# Nanobody substitutions against a RelE/StbE family toxin

The target is a bacterial type II toxin-antitoxin system mRNA interferase toxin of the RelE/StbE family.

Target sequence: MKSVHTRQFKKLFDRLPPHIQEIARRKFELFQTNPYHPSFHRRIIQSTAHLPYPHHEFRITREYRATCFMDGDIHVWVFIGSHATFDQTY

Starting nanobody, numbered sequentially along the chain: QVQLQESGGGLVQAGGSLRLSCTVSGRTSDIALLGWFRQAAGKGREFVAAMDLFFGSTYHTDSVKGRFTISKDSAKNTMYLQMNSLKPEDTAVYYCAHSDDYTPYFLAEYYLNWGQGTQVTVSS

The predicted pose of the binder on its target:
Amino acid sequence: MKSVHTRQFKKLFDRLPPHIQEIARRKFELFQTNPYHPSFHRRIIQSTAHLPYPHHEFRITREYRATCFMDGDIHVWVFIGSHATFDQTY
Amino acid sequence: QVQLQESGGGLVQAGGSLRLSCTVSGRTSDIALLGWFRQAAGKGREFVAAMDLFFGSTYHTDSVKGRFTISKDSAKNTMYLQMNSLKPEDTAVYYCAHSDDYTPYFLAEYYLNWGQGTQVTVSS
């Protein structure tokens, strides 16, 4: 399983509370071994479904989300933030 | 500005090993990708390997898979290319480079800053 990140993803990650950063890193470790683990509630974000590179939503915690798009087999991580910020972005 | 400097090149016999280092300095907090490229005489720069610095994912061109390993020292701003089972075809100037955003990791034109290069010469 291969992932890359954008500059915007890193900036958003660095703004998370430290305990959320820790949870997110553990979730990304789980993602590396099981990217379809049910706890992610992975789904295509409907507002992006018509695009050449639809975005996928992943649950980090009840209140935090991460998103990516696929470039072939590579996950390109573009967003991480609160559920409220996710709703305003998508 | 990011500065990169390669070291560890030299002359080695076919079948031998070298480890290249890339020391990264300057504004390093936003680097997303670090990559190794090589340029043989009379050719363009060829992708060798790359690493995503957040996830640790690594990518290698097919001709070096199983022989070359990209890695990073977590305590230093230093990336490595361990080169084993070297062949005369690996003779080139090796460059490290970085990108601050997602790019096709194998395309040199999307990398921002480059080191000066280190010569690797593999004799038969």
């Amino acid at each position: 399983m291969k992932s890359v990140h954008t500059r915007q993803f890193k900036k958003l990650f660095d703004r998370l509370p430290p305990h959320i950063q820790e949870i997110a890193r553990r979730k990304f470790e789980l993602f590396q071994t099981n990217p379809y683990h049910p706890s992610f509630h992975r789904r295509i974000i409907q507002s992006t479904a018509h695009l050449p590179y639809p975005h996928h939503e992943f649950r980090i915690t009840r209140e935090y989300r991460a998103t990516c798009f696929m470039d072939g087999d590579i996950h390109v991580w573009v967003f991480i933030g609160s559920h409220a910020t996710f709703d305003q972005t998508y | 500005q990011v500065q990169l400097q390669e070291s560890g090149g030299g002359l080695v016999q076919a079948g031998g090993s070298l480890r290249l280092s890339c020391t990264v300095s300057g504004r390093t907090s936003d680097i997303a990708l670090l990559g190794w490229f090589r340029q043989a005489a009379g050719k363009g720069r060829e992708f060798v390997a790359a690493m995503d610095l957040f996830f640790g994912s690594t990518y290698h061109t097919d001709s070096v898979k199983g022989r070359f390993t990209i890695s990073k020292d977590s305590a230093k701003n230093t990336m490595y290319l361990q080169m084993n089972s070297l062949k005369p075809e690996d003779t080139a100037v090796y460059y490290c480079a970085h990108s601050d955003d997602y790019t096709p990791y194998f395309l040199a034109e999307y990398y921002l800053n480059w080191g000066q290069g280190t010569q690797v010469t593999v004799s038969s």

All structures and binding effects here are computed, and none has been checked by experiment.

## Leu53→Lys

The binder's Leu53, in CDR2, only grazes the target's His5. In the Lys variant, the predicted hold on the target is weaker. No reliable pose emerges, and so slight an original contact does not explain the loss. Leu53 stays.

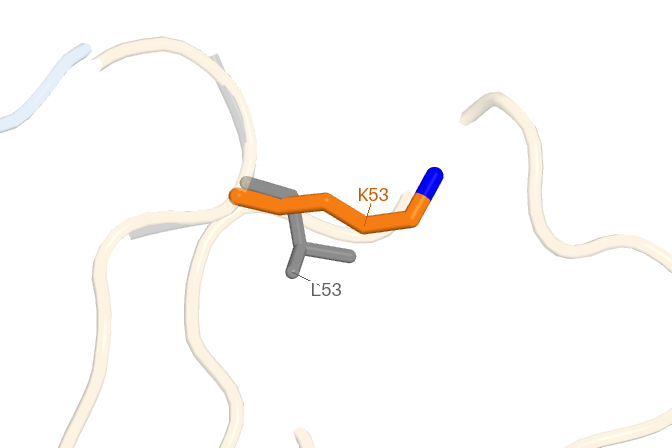
Leu53→Lys, with no target residue near enough to draw; close-ups show old side chains in gray, new ones in orange and target residues in blue. Each close-up shows one of several predicted models, with close polar atoms joined by dashes; the description keeps to bonds found in a majority of the models.

## Asp30→Asn + Phe54→His

Asp30 in CDR1 brushes the target's Arg7, while Phe54 in CDR2 lies against His5 and the helical residues Phe9, Lys10, Phe13, Arg25 and Phe28. There is reason to expect that this pair makes binding much weaker. The mutant cannot be placed with confidence. A smaller, polar ring probably suits that largely aromatic patch poorly, though Asn30 may contribute.

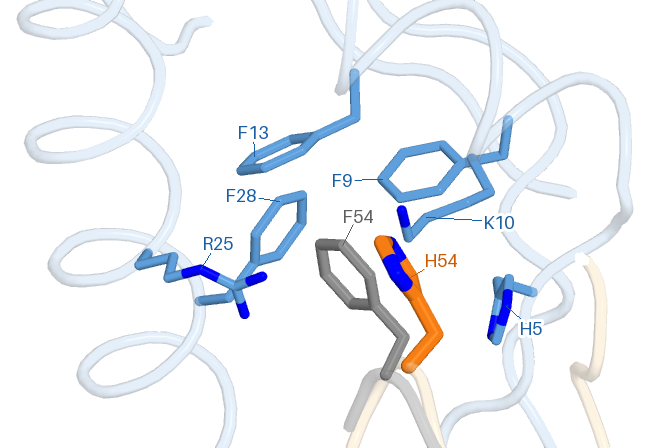
Phe54→His overlaid on the earlier pose, with target His5, Phe9, Lys10, Phe13, Arg25 and Phe28.

## Ala32→Ser

Ala32 in CDR1 rests against the target's His5. Given Ser here, the variant is expected to roughly equal the running best in binding. The serine keeps the contact and hydrogen-bonds to His5, and the binder's Phe55 backbone gains a bond to target Gln32. These bonds may only repay the cost of shedding water, and Ala32 is retained.

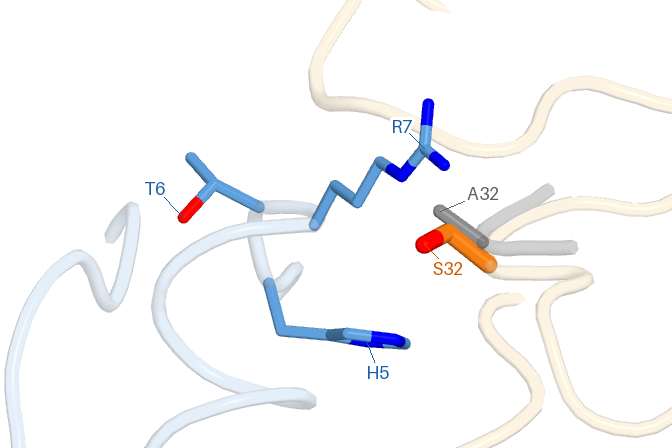
Ala32→Ser beside target His5, Thr6 and Arg7.

## Ile31→Val + Phe55→Val

Ile31 in CDR1 skims the target's His5. Phe55 in CDR2 nestles among strand residues Ser3, Val4, His5 and Trp77 and helical Phe9 and Phe28. In this variant, the predicted hold is far weaker, with no dependable pose. Valine is probably too short to span that site, although the substitutions are not tested separately.

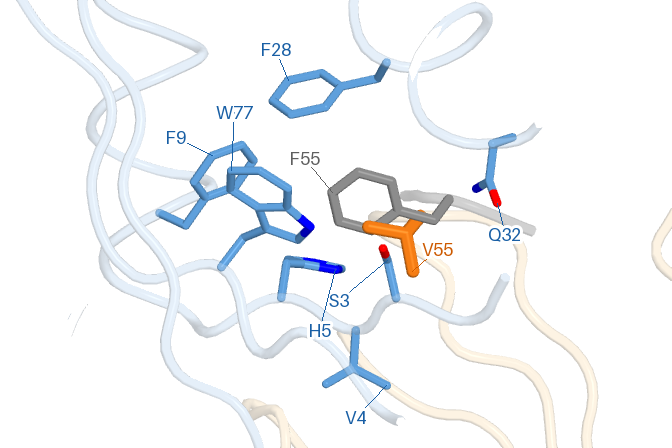
Phe55→Val overlaid on the earlier pose, with target residues including Val4, Phe9, Phe28 and Trp77.

## Asp30→Glu

This mutant lengthens the binder's Asp30, which has only a glancing contact with target Arg7. We can expect the substitution to make binding weaker. Glu30 reaches Arg7 no better, so the contacts offer no clear explanation. The starting design remains the running best.

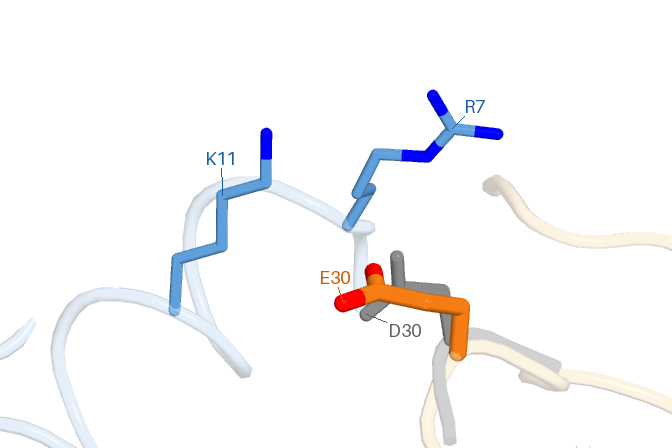
Asp30→Glu near target Arg7 and Lys11.

## Ser29→Asp + Leu107→Glu

Ser29 in CDR1 grazes the target's Lys10, and Leu107 in CDR3 makes no lasting contact. With both made acidic, the variant is expected to surpass the running best in binding, and it is carried forward. Asp29 still only grazes Lys10, and Glu107 stays clear of the target. Longer-range attraction to basic target residues is plausible, but no new contact accounts for the gain.

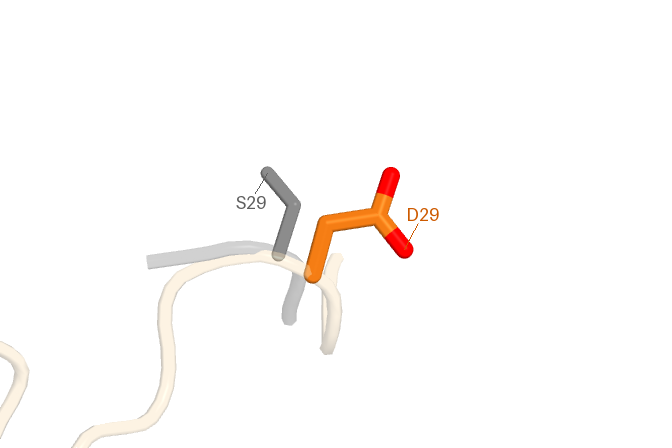
Ser29→Asp, with no target residue near enough to draw.

## Tyr59→Arg + Tyr102→Ile

Tyr59 in CDR2 covers the target's Lys2, Val4 and Ile74. Tyr102 in CDR3 lies against Val4, Thr6 and Val76 and hydrogen-bonds to Asp71. The modelled hold of this variant is much weaker, and its pose is uncertain. Arginine would bring positive charge near Lys2, while isoleucine cannot supply the bond to Asp71. Either could be responsible.

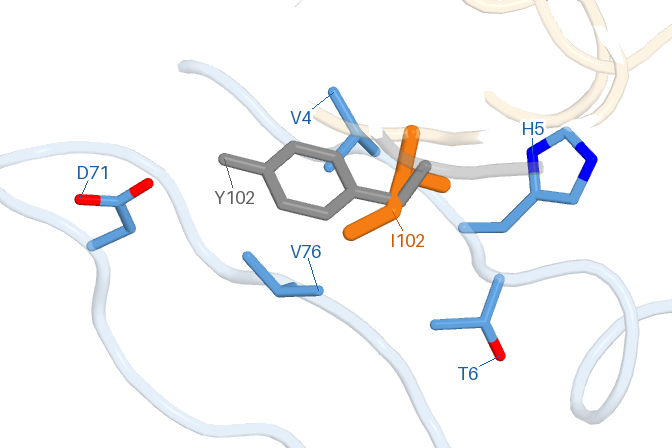
Tyr102→Ile with target Val4, His5, Thr6, Asp71 and Val76.

## Tyr105→Gly

Tyr105 in CDR3 leans on the target's Ile74. There is reason to expect that glycine here makes binding much stronger, and this mutant becomes the running best. Gly105 has no persistent target contact. Elsewhere, the binder's Phe54 trades Lys10 for Phe28, and Tyr102 leaves Thr6. Losing the ring may relieve crowding or let CDR3 adopt a more favorable backbone shape.

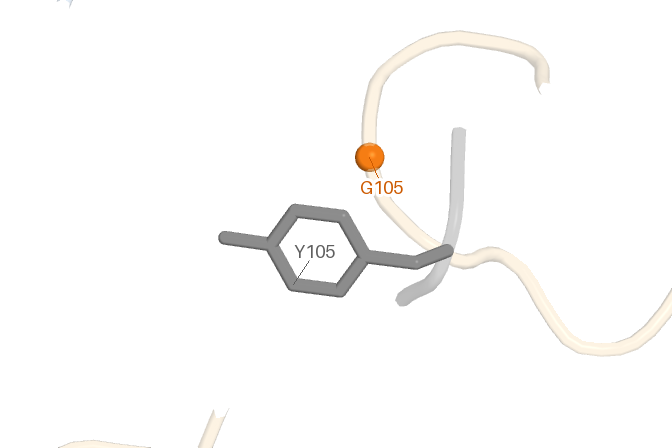
Tyr105→Gly with the old binder overlaid on the new pose and no target residue near enough to draw.

## Phe55→Asp + Phe106→Leu

Phe55 occupies the site lined by target Phe9, Phe28 and Trp77, its backbone bonded to Gln32. Phe106 in CDR3 touches Ile74. Given these substitutions, the variant is expected to fall far short of the running best in binding. No convincing pose is found. Burying a carboxylate among aromatic rings is the likelier problem, though Leu106 cannot be cleared.

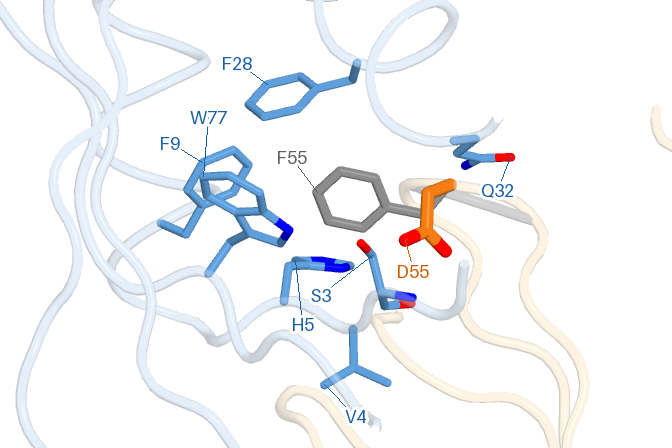
Phe55→Asp overlaid on the earlier pose, with target residues including Phe9, Phe28, Gln32 and Trp77.

## Leu33→Ile + Asp52→Phe

Leu33 in CDR1 has no stable target contact. Asp52 in CDR2 sits against the target's Val4 and His5, hydrogen-bonding to both the side chain and backbone of His5. In this variant, the predicted hold is stronger, and both substitutions are kept.

Ile33 now reaches Val4, and Phe52 covers Ser3, Val4 and Ile74. The binder's Asp100 gains Arg7, Pro104 gains Phe69, and Phe54 swaps Phe28 back for Lys10. The Phe55 bond to Gln32 and the Tyr59 bond to the Ser3 backbone disappear. Burying this nonpolar strand surface seems to outweigh the lost hydrogen bonds, but the credit belongs to the pair.

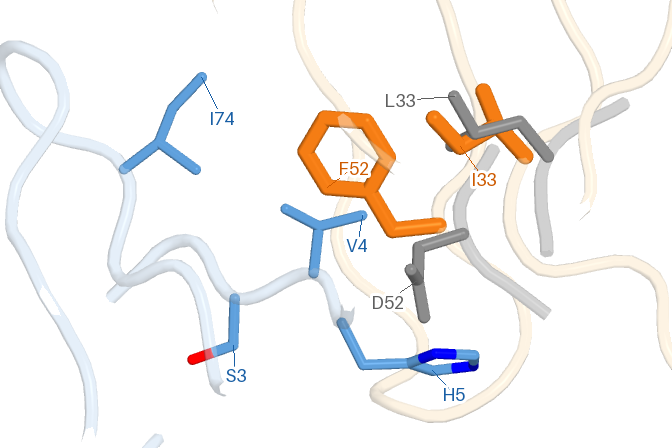
Asp52→Phe and Leu33→Ile with target Ser3, Val4, His5 and Ile74.

## Ser57→Thr + Tyr102→Lys

Ser57 in CDR2 touches the target's Lys2 and hydrogen-bonds to Gln32 and the Ser3 backbone. Tyr102 now contacts Val4, Ile74 and Val76, bonds to Asp71, and pairs backbone to backbone with His5. These substitutions are expected to make binding far weaker, and the pose is unresolved. Lysine could pair with Asp71 but probably cannot replace the ring's packing; threonine may also crowd its site.

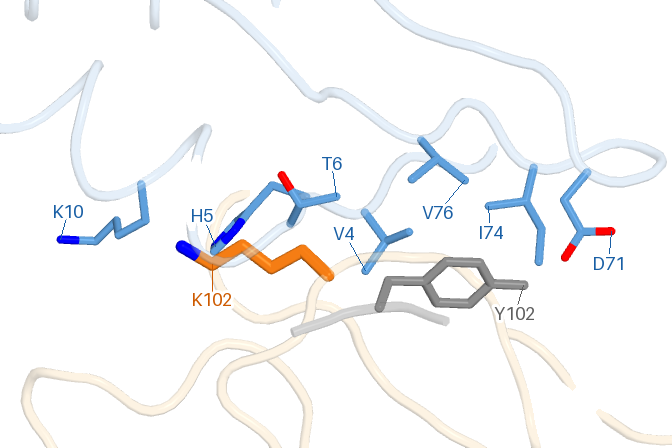
Tyr102→Lys overlaid on the earlier pose, with target residues including Val4, Asp71, Ile74 and Val76.

## Asp101→Gly + Phe106→Trp

Asp101 in CDR3 contacts the target's Thr6 and engages Arg7 through a salt bridge and a hydrogen bond to its backbone. Phe106 rests on Ile74. Given this pair, the variant is expected to trail the running best in binding by a wide margin. Gly101 merely brushes His5 and Thr6. Trp106 keeps Ile74, but the binder's Pro104 loses Phe69 and Asp71. Releasing Arg7 is a likely cause, although the bulkier tryptophan could also displace the loop.

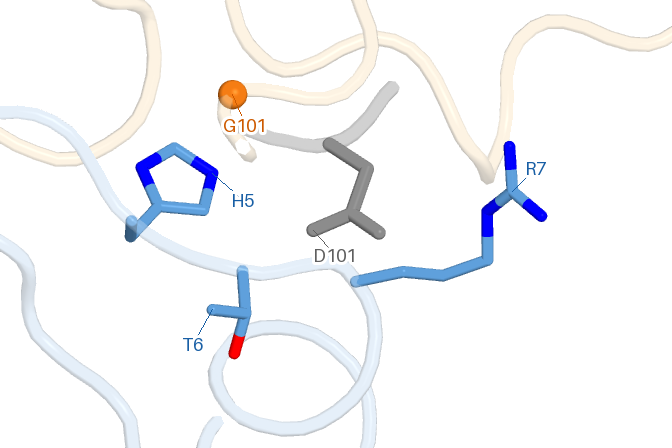
Asp101→Gly with target His5, Thr6 and Arg7.

## Phe55→Ile + Tyr102→Lys

Here the binder's Phe55, set against Phe9, Phe28 and Trp77, changes together with Tyr102, which spans Val4, Asp71, Ile74 and Val76. The variant's computed hold is much weaker, with no trustworthy pose. Both mutants carrying Lys102 fare badly, which casts suspicion on lysine and leaves the effect of Ile55 uncertain.

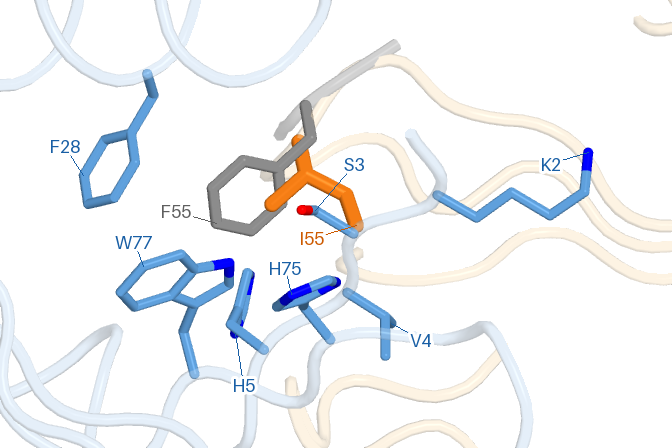
Phe55→Ile overlaid on the earlier pose, with target residues including Val4, His5, Phe28 and Trp77.

## Phe55→Met + Tyr59→Phe

Phe55 bridges the target's first strand and its aromatic site, and Tyr59 now touches Lys2 and Ile74. There is reason to expect that this pair makes binding much weaker. Yet Met55 keeps the same neighbors and Phe59 adds Val4, while the binder's Ala32 loses His5 and Ile33 loses Val4. A flexible methionine may fit less snugly than a ring, or the tyrosine hydroxyl may matter; the contacts do not settle it.

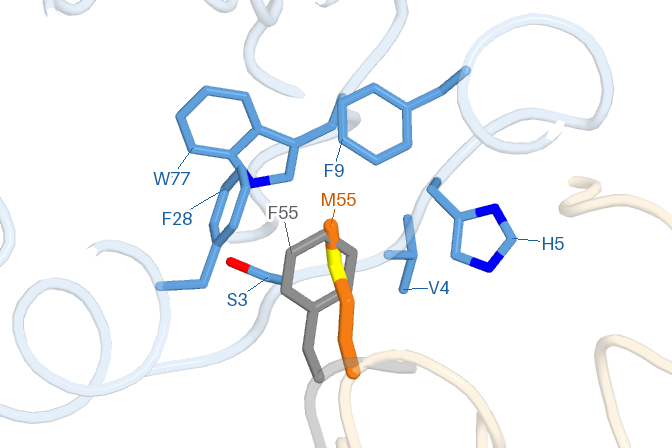
Phe55→Met with target Ser3, Val4, His5, Phe9, Phe28 and Trp77.

## Ala32→Pro + Phe55→Pro

The binder's Ala32 and Phe55 both touch target His5, with Phe55 extending to Phe9, Phe28 and Trp77. With proline at both positions, the variant is expected to fall well below the running best in binding. It has no credible pose. Proline could distort either loop and would probably leave the aromatic site underfilled.

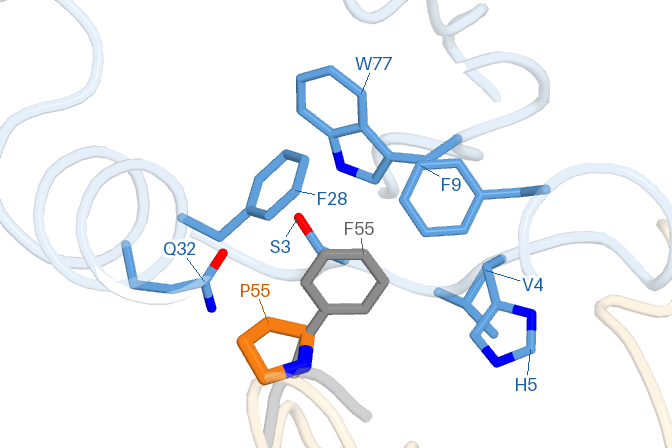
Phe55→Pro overlaid on the earlier pose, with target residues including His5, Phe9, Phe28 and Trp77.

## Ala32→Gly + Asp100→Ser

Ala32 abuts the target's His5, and Asp100 in CDR3 forms a salt bridge with Arg7. In this variant, the predicted hold is far weaker. The Gly32 backbone bonds to His5, Ser100 bonds to Arg7, and Ile31 gains Lys10. However, Asp101 also loses its salt bridge to Arg7, and Pro104 leaves Phe69. Neutral hydrogen bonds seem a poor exchange for the charge pairing, though glycine may also loosen CDR1.

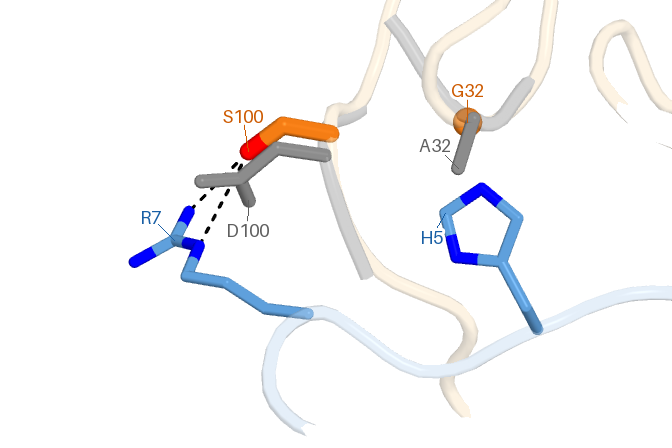
Asp100→Ser and Ala32→Gly with target His5 and Arg7.

## The overall best design

The best design carries Ser29→Asp + Leu33→Ile + Asp52→Phe + Tyr105→Gly + Leu107→Glu. It has a confidently modelled interface and is predicted to bind far better than the start.

Final sequence: QVQLQESGGGLVQAGGSLRLSCTVSGRTDDIAILGWFRQAAGKGREFVAAMFLFFGSTYHTDSVKGRFTISKDSAKNTMYLQMNSLKPEDTAVYYCAHSDDYTPGFEAEYYLNWGQGTQVTVSS

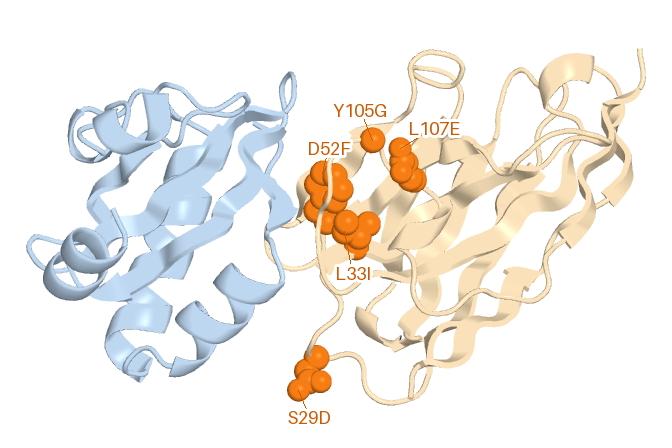
The whole final complex, with the target pale blue, the binder pale orange and side chains that differ from the start as orange spheres.

## What this target wants from a binder

The predictions favor aromatic binder residues at 54 and 55, with Phe54 against the target's Phe9 and Phe13, and Phe55 against Phe9, Phe28 and Trp77. Along the target's strands, they favor nonpolar cover for Val4, Ile74 and Val76, supplied by Ile33, Phe52, Tyr59, Tyr102 and Phe106. Polar contacts complete the interface: the binder's Asp100 and Asp101 pair with Arg7, Tyr102 bonds to Asp71 and the His5 backbone, and Ser57 bonds to Gln32 and the Ser3 backbone.

At the margins, the models prefer glycine to tyrosine at binder position 105, the clearest gain from a single substitution, and favor acids at 29 and 107 together. Ala and Ser serve about equally at 32.

The predictions argue against Lys53 and Glu30. They also discourage replacing the rings at 54, 55, 59 or 102, or removing the charge at 100 or 101, although that advice rests entirely on paired substitutions.